# Mutating a nanobody against a CdiI immunity protein

The target is a CdiI immunity protein domain-containing protein from Polyangiaceae, possibly just one domain of it.

Target sequence: MVKTQLAAIRRLCADLGLPEGGPYTQDWAYELPEEFRSEAHFYRYVDAYQNAAYGDLERQVLVELTLDVVNDLMQRDGGTGEAAWSTLATVIRRHPGLHRDQVEYWASFDADLEDAFTLTPLVRELWNELYGA

Starting nanobody: QVQLVESGGRLVQTGGSLRLSCAASGDIDSIDILGWFRQAPGKEREFVAAIIVEDDKTYYADSVAGRFTISRDNAKNTVALQMNSLKPEDTAIYYCAAIFVLGLKNSKVYWGQGTQVTVSS

Modelled complex:
């Protein structure tokens, strides 16, 4: 069982054939090469989320990775991005407490929408659904 | 809180060798990465070498690969940098760093005060 975020990232890299970042990498998911941020890889990561051998840390890493990829897909092709977002939202709804901090980060409540992520309007809707009063 | 204390920096001649040491103390149980960075006058701080605490995997900047070796003593939470075949361009203040990976987009870095290495002709 992995005990740190770094160990979870490194395990997923080994299991999924993804490049590890260097020791200076501060945003591993964002810095993945484009070939690992495709629609096909998104669904591969969603499938990995189902792996019973993974714990909370691996699942948090997979959600962060898939958020980055869906945001890219939304920027390239809205239809592909919307389908991927619908799938990812379903994944997040299974464990809303586990993913709360990531949803809050991508909701970007401290920023105006023109300065926030492409995905932010959809993430704000999900946040209100899951954590709103 | 993490405290980092470097030692070993001094004046050496080109082609010489030098060993830097750094001792980490305080809340050290969750350190993910120990490393060395350097800053020459008028330049930005640059990466030199790092070691992953979990498995001792090492990383080096291209400019020092093959000449410098990073190592760690598990019992002492000490990281060392063995520097061989030193060149004048290695002249810099060398900083020990302890890196905690707190989240995918969130790391905390603690720095030592630095130790001066000067390589003369």
């Amino acid at each position: 069982m992995v005990k740190t975020q770094l160990a979870a990232i490194r395990r997923l890299c080994a299991d999924l054939g993804l490049p590890e970042g260097g020791p200076y990498t501060q945003d591993w998911a964002y810095e993945l090469p484009e070939e690992f941020r495709s629609e096909a890889h998104f669904y591969r990561y969603v499938d990995a989320y189902q792996n019973a051998a993974y714990g909370d840390l691996e699942r948090q890493v997979l959600v962060e990775l898939t958020l980055d990829v869906v945001n890219d897909l939304m920027q390239r092709d809205g239809g592909t991005g919307e389908a991927a977002w619908s799938t990812l939202a379903t994944v997040i709804r299974r464990h809303p407490g586990l993913h709360r901090d990531q949803v809050e980060y991508w909701a970007s409540f401290d920023a105006d929408l023109e300065d926030a992520f492409t995905l932010t309007p959809l993430v704000r809707e999900l946040w209100n659904e899951l954590y709103g009063a | 809180q993490v405290q980092l204390v470097e030692s070993g920096g001094r004046l050496v001649q080109t082609g010489g060798s030098l060993r830097l040491s750094c001792a980490a103390s305080g809340d050290i149980d969750s350190i993910d990465i120990l490393g060395w960075f350097r800053q020459a006058p008028g330049k930005e701080r640059e990466f030199v070498a790092a070691i992953i605490v979990e498995d001792d995997k090492t990383y080096y900047a291209d400019s020092v690969a093959g000449r410098f070796t990073i190592s760690r003593d598990n019992a002492k939470n000490t990281v060392a940098l063995q520097m061989n075949s030193l060149k004048p361009e290695d002249t810099a203040i060398y900083y020990c760093a302890a890196i905690f990976v707190l989240g995918l987009k969130n790391s905390k870095v603690y720095w030592g005060q630095g130790t001066q290495v000067t390589v003369s002709s």

Residues are numbered sequentially along each chain, not by an antibody scheme. Every structure and change in binding here is predicted, not measured.

In the starting model, binder Asp32, Ile33, Ile52 and Val101 gather around target Leu6. Binder Ile33, Phe37, Phe47, Ala50 and Tyr59 cover the target loop at Pro23 and Tyr24. In CDR2, Glu54 and Asp55 form salt bridges with target Arg10, which also lies near the like-charged binder Lys57. In CDR3, Leu104 rests against target Ile9, Trp28, Val61 and Glu64, while Lys105 pairs with target Asp27, Glu64 and Asp68.

Each candidate mutates the working design, the best binder so far, and is compared with it.

## Candidate 1

Is L34M in CDR1 harmful or helpful?

Prediction: Neither, apparently. Neither leucine nor methionine makes steady contact with the target, so this exchange of hydrophobic side chains probably goes unnoticed at the interface. Leu34 stays.

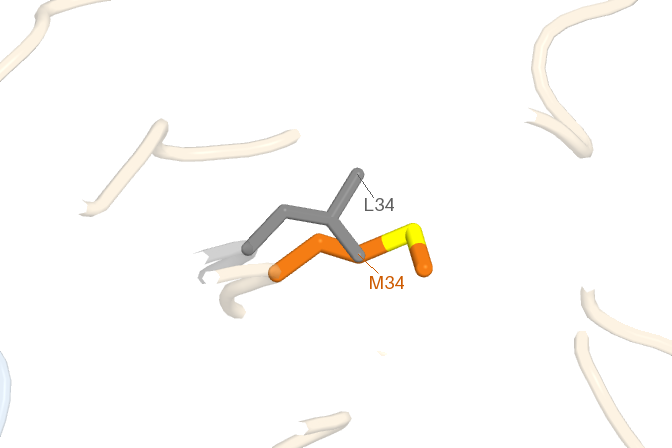
L34M, with no target residue near enough to draw; close-ups show the old side chain gray, the new one orange and target residues blue. Throughout, dashed lines are the polar contacts of just the one model drawn; some don't hold up in repeat predictions, and the text doesn't count them.

## Candidate 2

Does N106H in CDR3 weaken the interaction with the target?

Prediction: No, it is essentially unaffected. Asn106 only grazes target Gln26, so there may be little to lose. The histidine variant cannot be placed reliably, however, leaving its contacts uncertain. Asn106 stays.

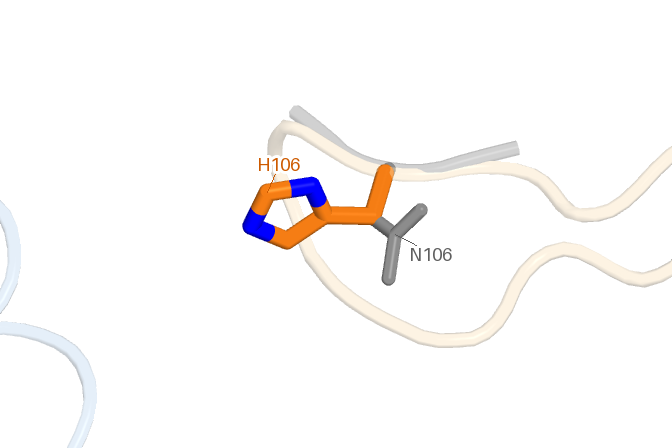
N106H, with no target residue close enough to appear.

## Candidate 3

Is binding impaired by I99K in CDR3?

Prediction: Not at all; it's enhanced. Ile99 merely brushes target Pro23, whereas lysine lies against target Tyr24 and hydrogen-bonds to the backbone of Pro23 and Thr25. Its long chain and amino tip seem suited to a loop offering both a ring and backbone carbonyls.

Target Tyr24 also gains contact with binder Ile33 and hydrogen bonds to the backbone of binder Gly35 and Ala97. I99K enters the working design.

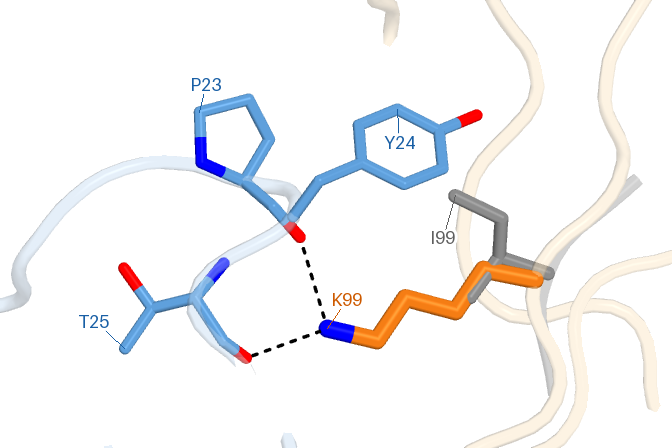
I99K beside target Pro23, Tyr24 and Thr25.

## Candidate 4

Is K105T in CDR3 harmful or helpful?

Prediction: Harmful, apparently. Threonine still touches target Asp27 and Tyr105 but loses lysine's salt bridges to Asp27, Glu64 and Asp68. A short, neutral side chain seems a poor partner for this acidic patch. Lys105 stays.

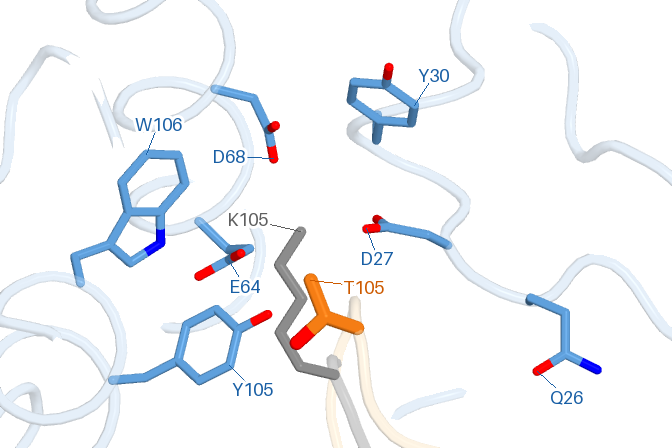
K105T among target Asp27, Glu64, Asp68 and Tyr105.

## Candidate 5

Do K99I and G103S, both in CDR3, weaken the interaction?

Prediction: Yes, together they weaken it. Ile99 touches target Tyr24 but cannot make lysine's hydrogen bonds, and binder Gly35 and Ala97 lose theirs to Tyr24. Ser103, like glycine, only skims target Gln5. New contacts from binder Asp32 and Lys105 evidently do not compensate.

Candidate 3 makes the loss of lysine a likely cause, though serine may contribute. Neither mutation is kept.

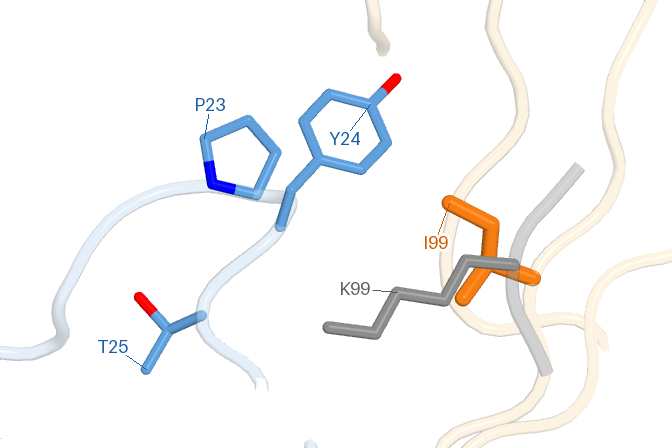
K99I beside target Pro23, Tyr24 and Thr25.

## Candidate 6

Is binding impaired by G35W in CDR1?

Prediction: Yes, severely. The backbone of Gly35 hydrogen-bonds to target Tyr24, and the tryptophan variant has no dependable binding arrangement. A bulky indole plausibly takes the space the tyrosine needs. Gly35 stays.

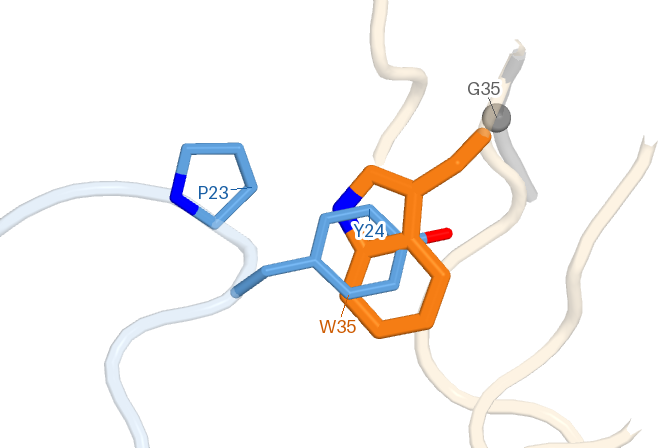
G35W near target Pro23 and Tyr24, with the variant laid onto the earlier design's pose.

## Candidate 7

Is L104I in CDR3 harmful or helpful?

Prediction: Helpful, apparently. Isoleucine keeps leucine's contacts with target Ile9, Val61 and Glu64 and adds Trp28 and Ala29. Branching nearer the backbone may fit this largely hydrophobic surface better. Binder Lys105 meanwhile gains contact with target Trp106 but loses its salt bridge to Glu64. L104I is carried forward.

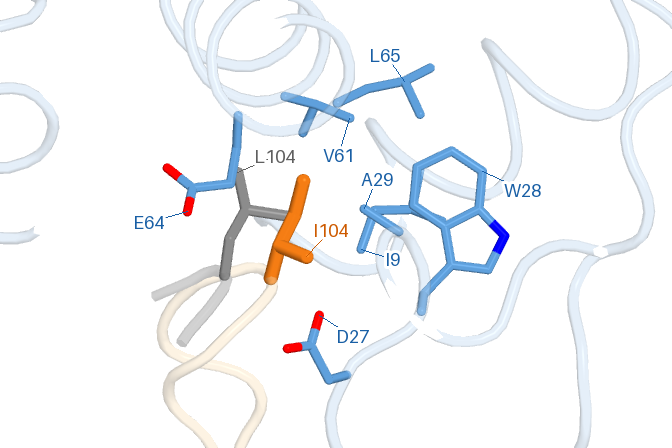
L104I among target Ile9, Trp28, Ala29, Val61 and Glu64.

## Candidate 8

With Ile104 next door, does K105T weaken the interaction?

Prediction: Yes, it does. Lysine bridges to target Asp27 and Asp68 and lies against Glu64, Tyr105 and Trp106, while threonine touches only Asp27. Both charge and reach probably matter. Lys105 remains.

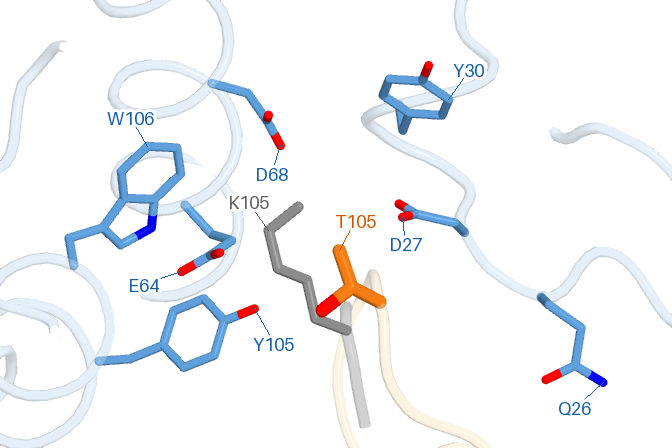
K105T near target Asp27, Glu64, Asp68, Tyr105 and Trp106.

## Candidate 9

Is binding impaired by D55M in CDR2?

Prediction: Yes, badly. Asp55 forms a salt bridge with target Arg10, which neutral methionine cannot replace. Removing the acid may also expose repulsion between Arg10 and binder Lys57, but the variant's placement is too uncertain to confirm this. Asp55 stays.

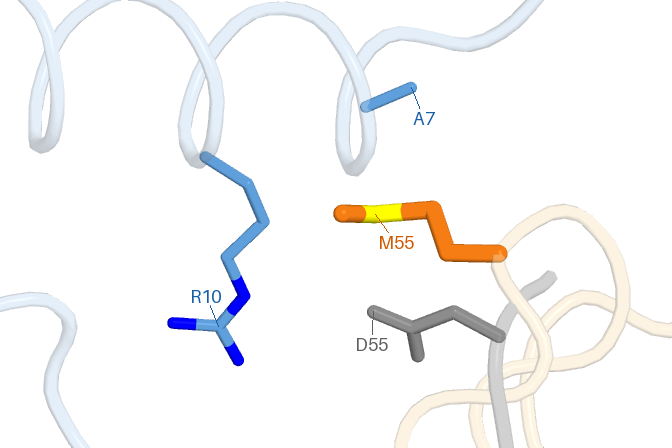
D55M beside target Ala7 and Arg10.

## Candidate 10

Are I52P in CDR2 and V109I in CDR3 harmful or helpful together?

Prediction: Helpful, apparently. Pro52 keeps isoleucine's contact with target Leu6 but leaves Arg10, and Ile109 rests on target Tyr24 as valine does. Binder Asp32 gains contact with target Thr4 and a hydrogen bond to Leu6's backbone, and binder Glu54 reaches target Val2. Binder Ala50 and Lys99 lose their links to target Pro23, as does Val101 to Leu6.

Proline may reshape CDR2, and isoleucine may cover the tyrosine more fully, but neither can be credited alone. Both join the working design.

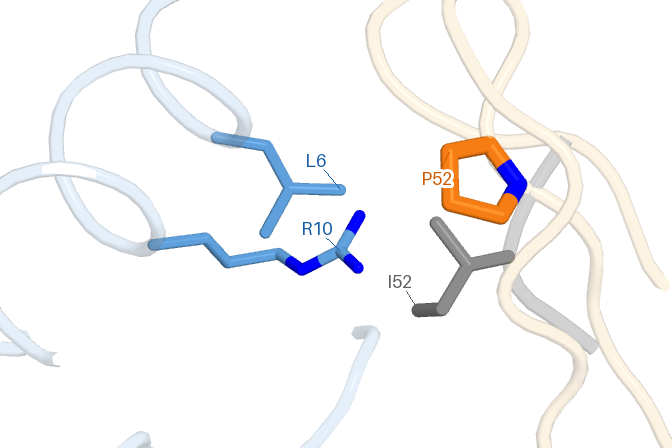
I52P beside target Leu6 and Arg10.

## Candidate 11

Do K105T and K108Q, both in CDR3, weaken the interaction?

Prediction: Yes, the pair weakens it. Thr105 gives up salt bridges to target Asp27 and Glu64 for a main-chain hydrogen bond with Trp28 and contacts with Trp28, Ala29 and Val61. Position 108 only brushes target Gln26 either way. Binder Lys99, Asn106 and Ser107 gain contacts, while Asp32 and Glu54 lose some.

Earlier candidates make the lost charge at 105 the likelier cause. Neither mutation is kept.

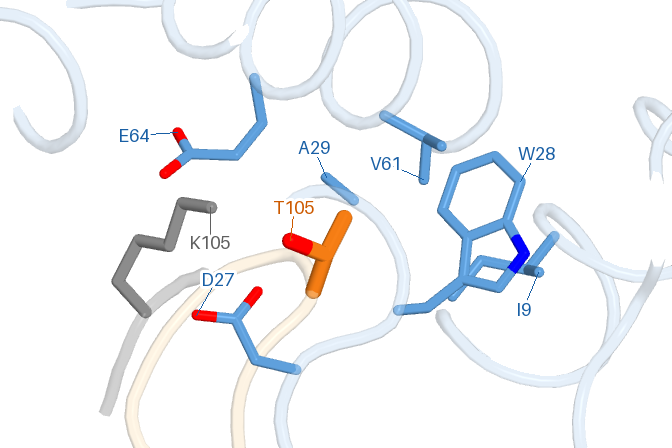
K105T near target Asp27, Trp28, Val61 and Glu64, with the old binder laid onto the new pose.

## Candidate 12

Is binding impaired by S107Y in CDR3?

Prediction: Yes, greatly. Ser107 hydrogen-bonds to target Gln26 through both backbone and side chain, whereas tyrosine only leans against it. The ring is probably too large to preserve that close polar fit. Binder Ala50 also shifts from target Tyr24 to Pro23. Ser107 stays.

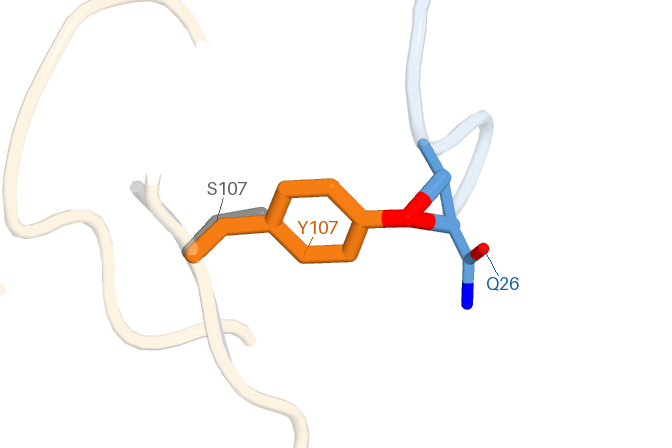
S107Y beside target Gln26.

## Candidate 13

Is K108Q alone harmful or helpful?

Prediction: Neither, apparently. Both side chains have only glancing contact with target Gln26, although binder Ser107 loses its side-chain hydrogen bond there. The charge at 108 seems dispensable, which points further to K105T in candidate 11. Lys108 stays.

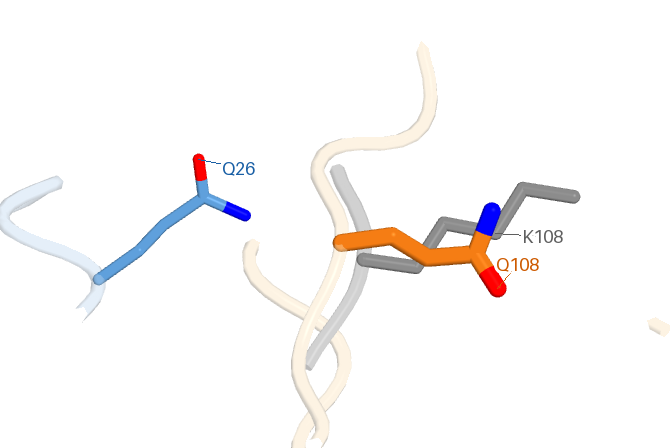
K108Q beside target Gln26.

## Candidate 14

With Pro52 and Ile109 present, does K105T alone weaken the interaction?

Prediction: Yes, it weakens it. Threonine hydrogen-bonds to target Asp27 and, main chain to main chain, to Trp28, and binder Tyr59 and Lys99 gain hydrogen bonds too. Yet the salt bridges to target Asp27 and Glu64 vanish, along with binder Ser107's bonds to Gln26. Neutral contacts seem unable to replace the charge pairing. Lys105 is retained.

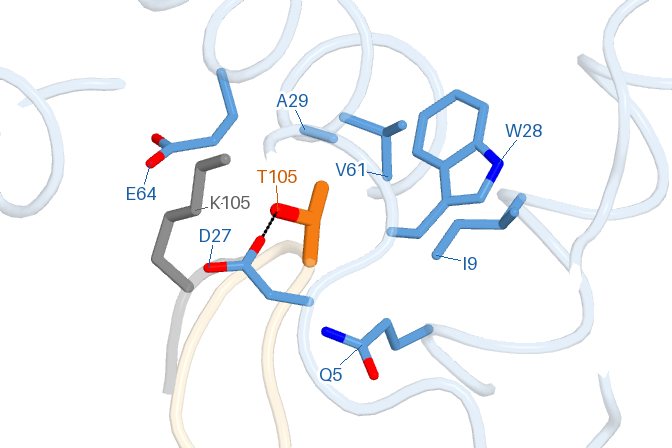
K105T near target Asp27, Trp28, Ala29 and Glu64, with the old binder laid onto the new pose.

## Candidate 15

Is binding impaired by combining K105T and S107Y?

Prediction: Yes, heavily. Thr105 again trades salt bridges for hydrogen bonds to target Asp27 and Trp28. Tyr107 bonds to the backbone of target Leu6 and Gln26 but lacks serine's side-chain bond to Gln26. Each mutation is unfavorable alone, and their new contacts evidently bring no rescue. Both are dropped.

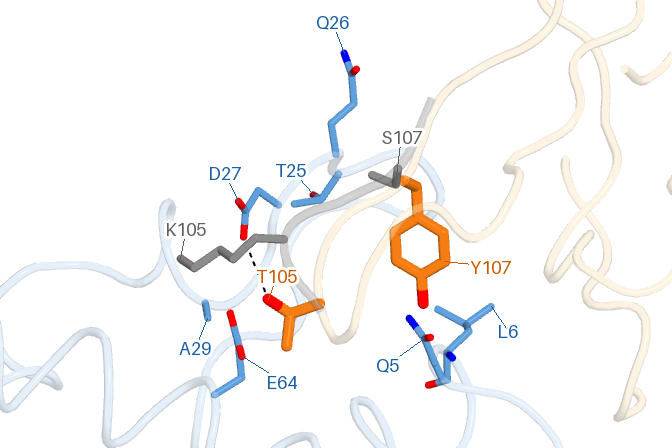
K105T and S107Y near target Leu6, Gln26, Asp27 and Glu64, with the old binder laid onto the new pose.

## Candidate 16

Is E54I in CDR2 harmful or helpful?

Prediction: Very harmful, apparently. In the working design, Glu54 lies along target Val2 and Lys3, hydrogen-bonding to the backbone of Lys3 and Thr4 and to Thr4's side chain. Isoleucine merely touches Thr4. The target's N-terminal stretch seems to need a hydrogen-bond acceptor here. Glu54 stays.

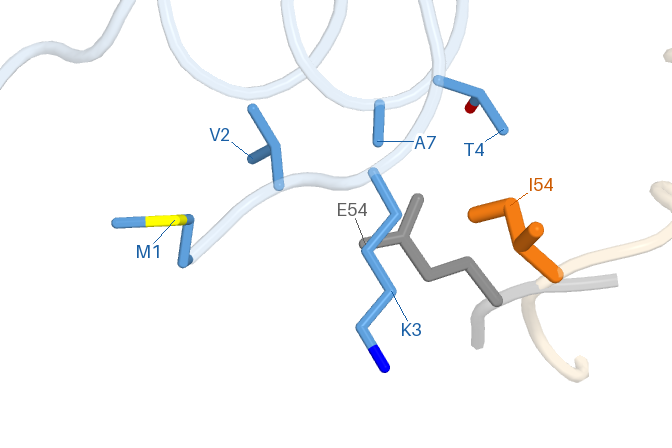
E54I beside target Val2, Lys3 and Thr4.

## Candidate 17

Does G103S alone weaken the interaction?

Prediction: Yes, it does. The backbone of Gly103 now hydrogen-bonds to target Gln5, which serine only grazes. Binder Ile104 also loses contact with target Gln60, and Ser107 its side-chain bond to Gln26. Glycine may allow a loop shape that serine disfavors, which could have contributed in candidate 5 too. Gly103 stays.

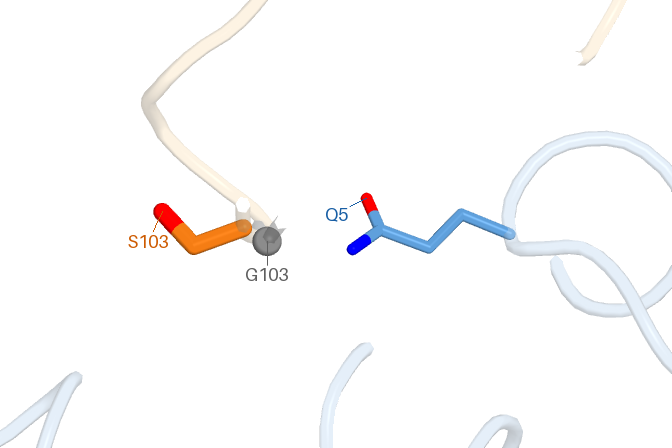
G103S beside target Gln5.

## Candidate 18

Is binding impaired by E54R in CDR2?

Prediction: Yes, sharply. Like isoleucine, arginine touches only target Thr4 and loses glutamate's hydrogen bonds. Binder Asp32 and Ile33 also part from target Leu6. Repulsion from target Lys3 is possible, but neutral isoleucine fares badly too, so the missing carboxylate is the likelier shared cause. Glu54 stays.

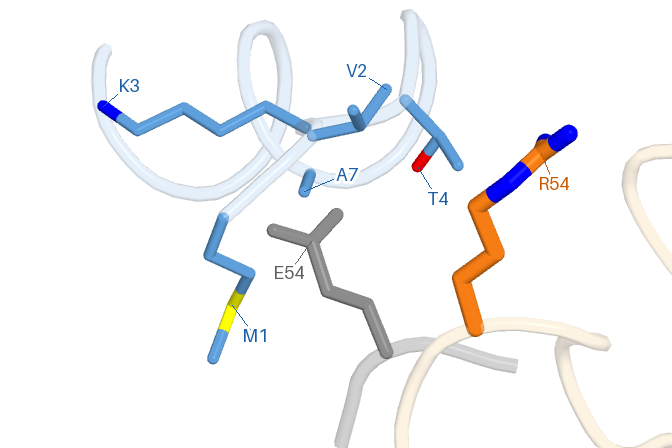
E54R beside target Val2, Lys3 and Thr4.

## The final design

The best design overall is candidate 10, carrying I52P, I99K, L104I and V109I. It is predicted to bind far better than the starting nanobody, with moderate confidence in the modelled interface.

Final sequence: QVQLVESGGRLVQTGGSLRLSCAASGDIDSIDILGWFRQAPGKEREFVAAIPVEDDKTYYADSVAGRFTISRDNAKNTVALQMNSLKPEDTAIYYCAAKFVLGIKNSKIYWGQGTQVTVSS

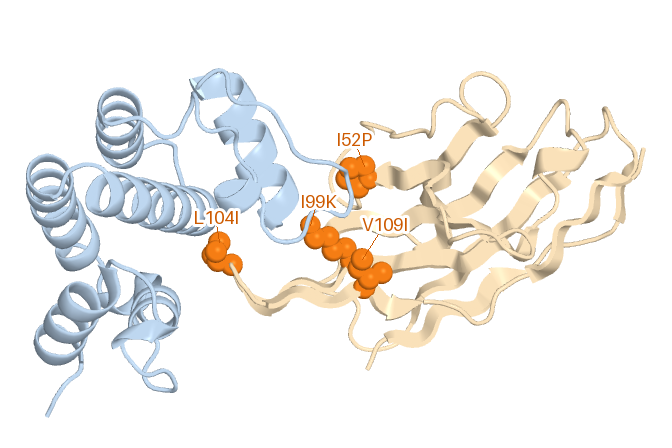
The whole final complex, target pale blue and binder pale orange, with side chains that differ from the start as orange spheres.

## What this target wants

Around target Tyr24, the predictions favor hydrophobic cover from binder Ile33, Phe37, Phe47 and Ile109, room left by Gly35, and a lysine at 99 to reach the target loop's backbone.

They also favor matched polar chemistry: Glu54 accepting hydrogen bonds from target Lys3 and Thr4, Asp55 opposite target Arg10, and Lys105 against target Asp27 and Glu64. In CDR3, glycine at 103 suits target Gln5, isoleucine at 104 suits the surface around target Val61, and a small, polar serine at 107 suits target Gln26. Pro52, beside target Leu6, is supported only together with Ile109.

Binder positions 34, 108 and, less certainly, 106 tolerate the mutations tried. The predictions argue against bulky rings at 35 or 107, serine at 103, and giving up the charged residues at 54, 55, 99 or 105, even when new contacts appear in exchange.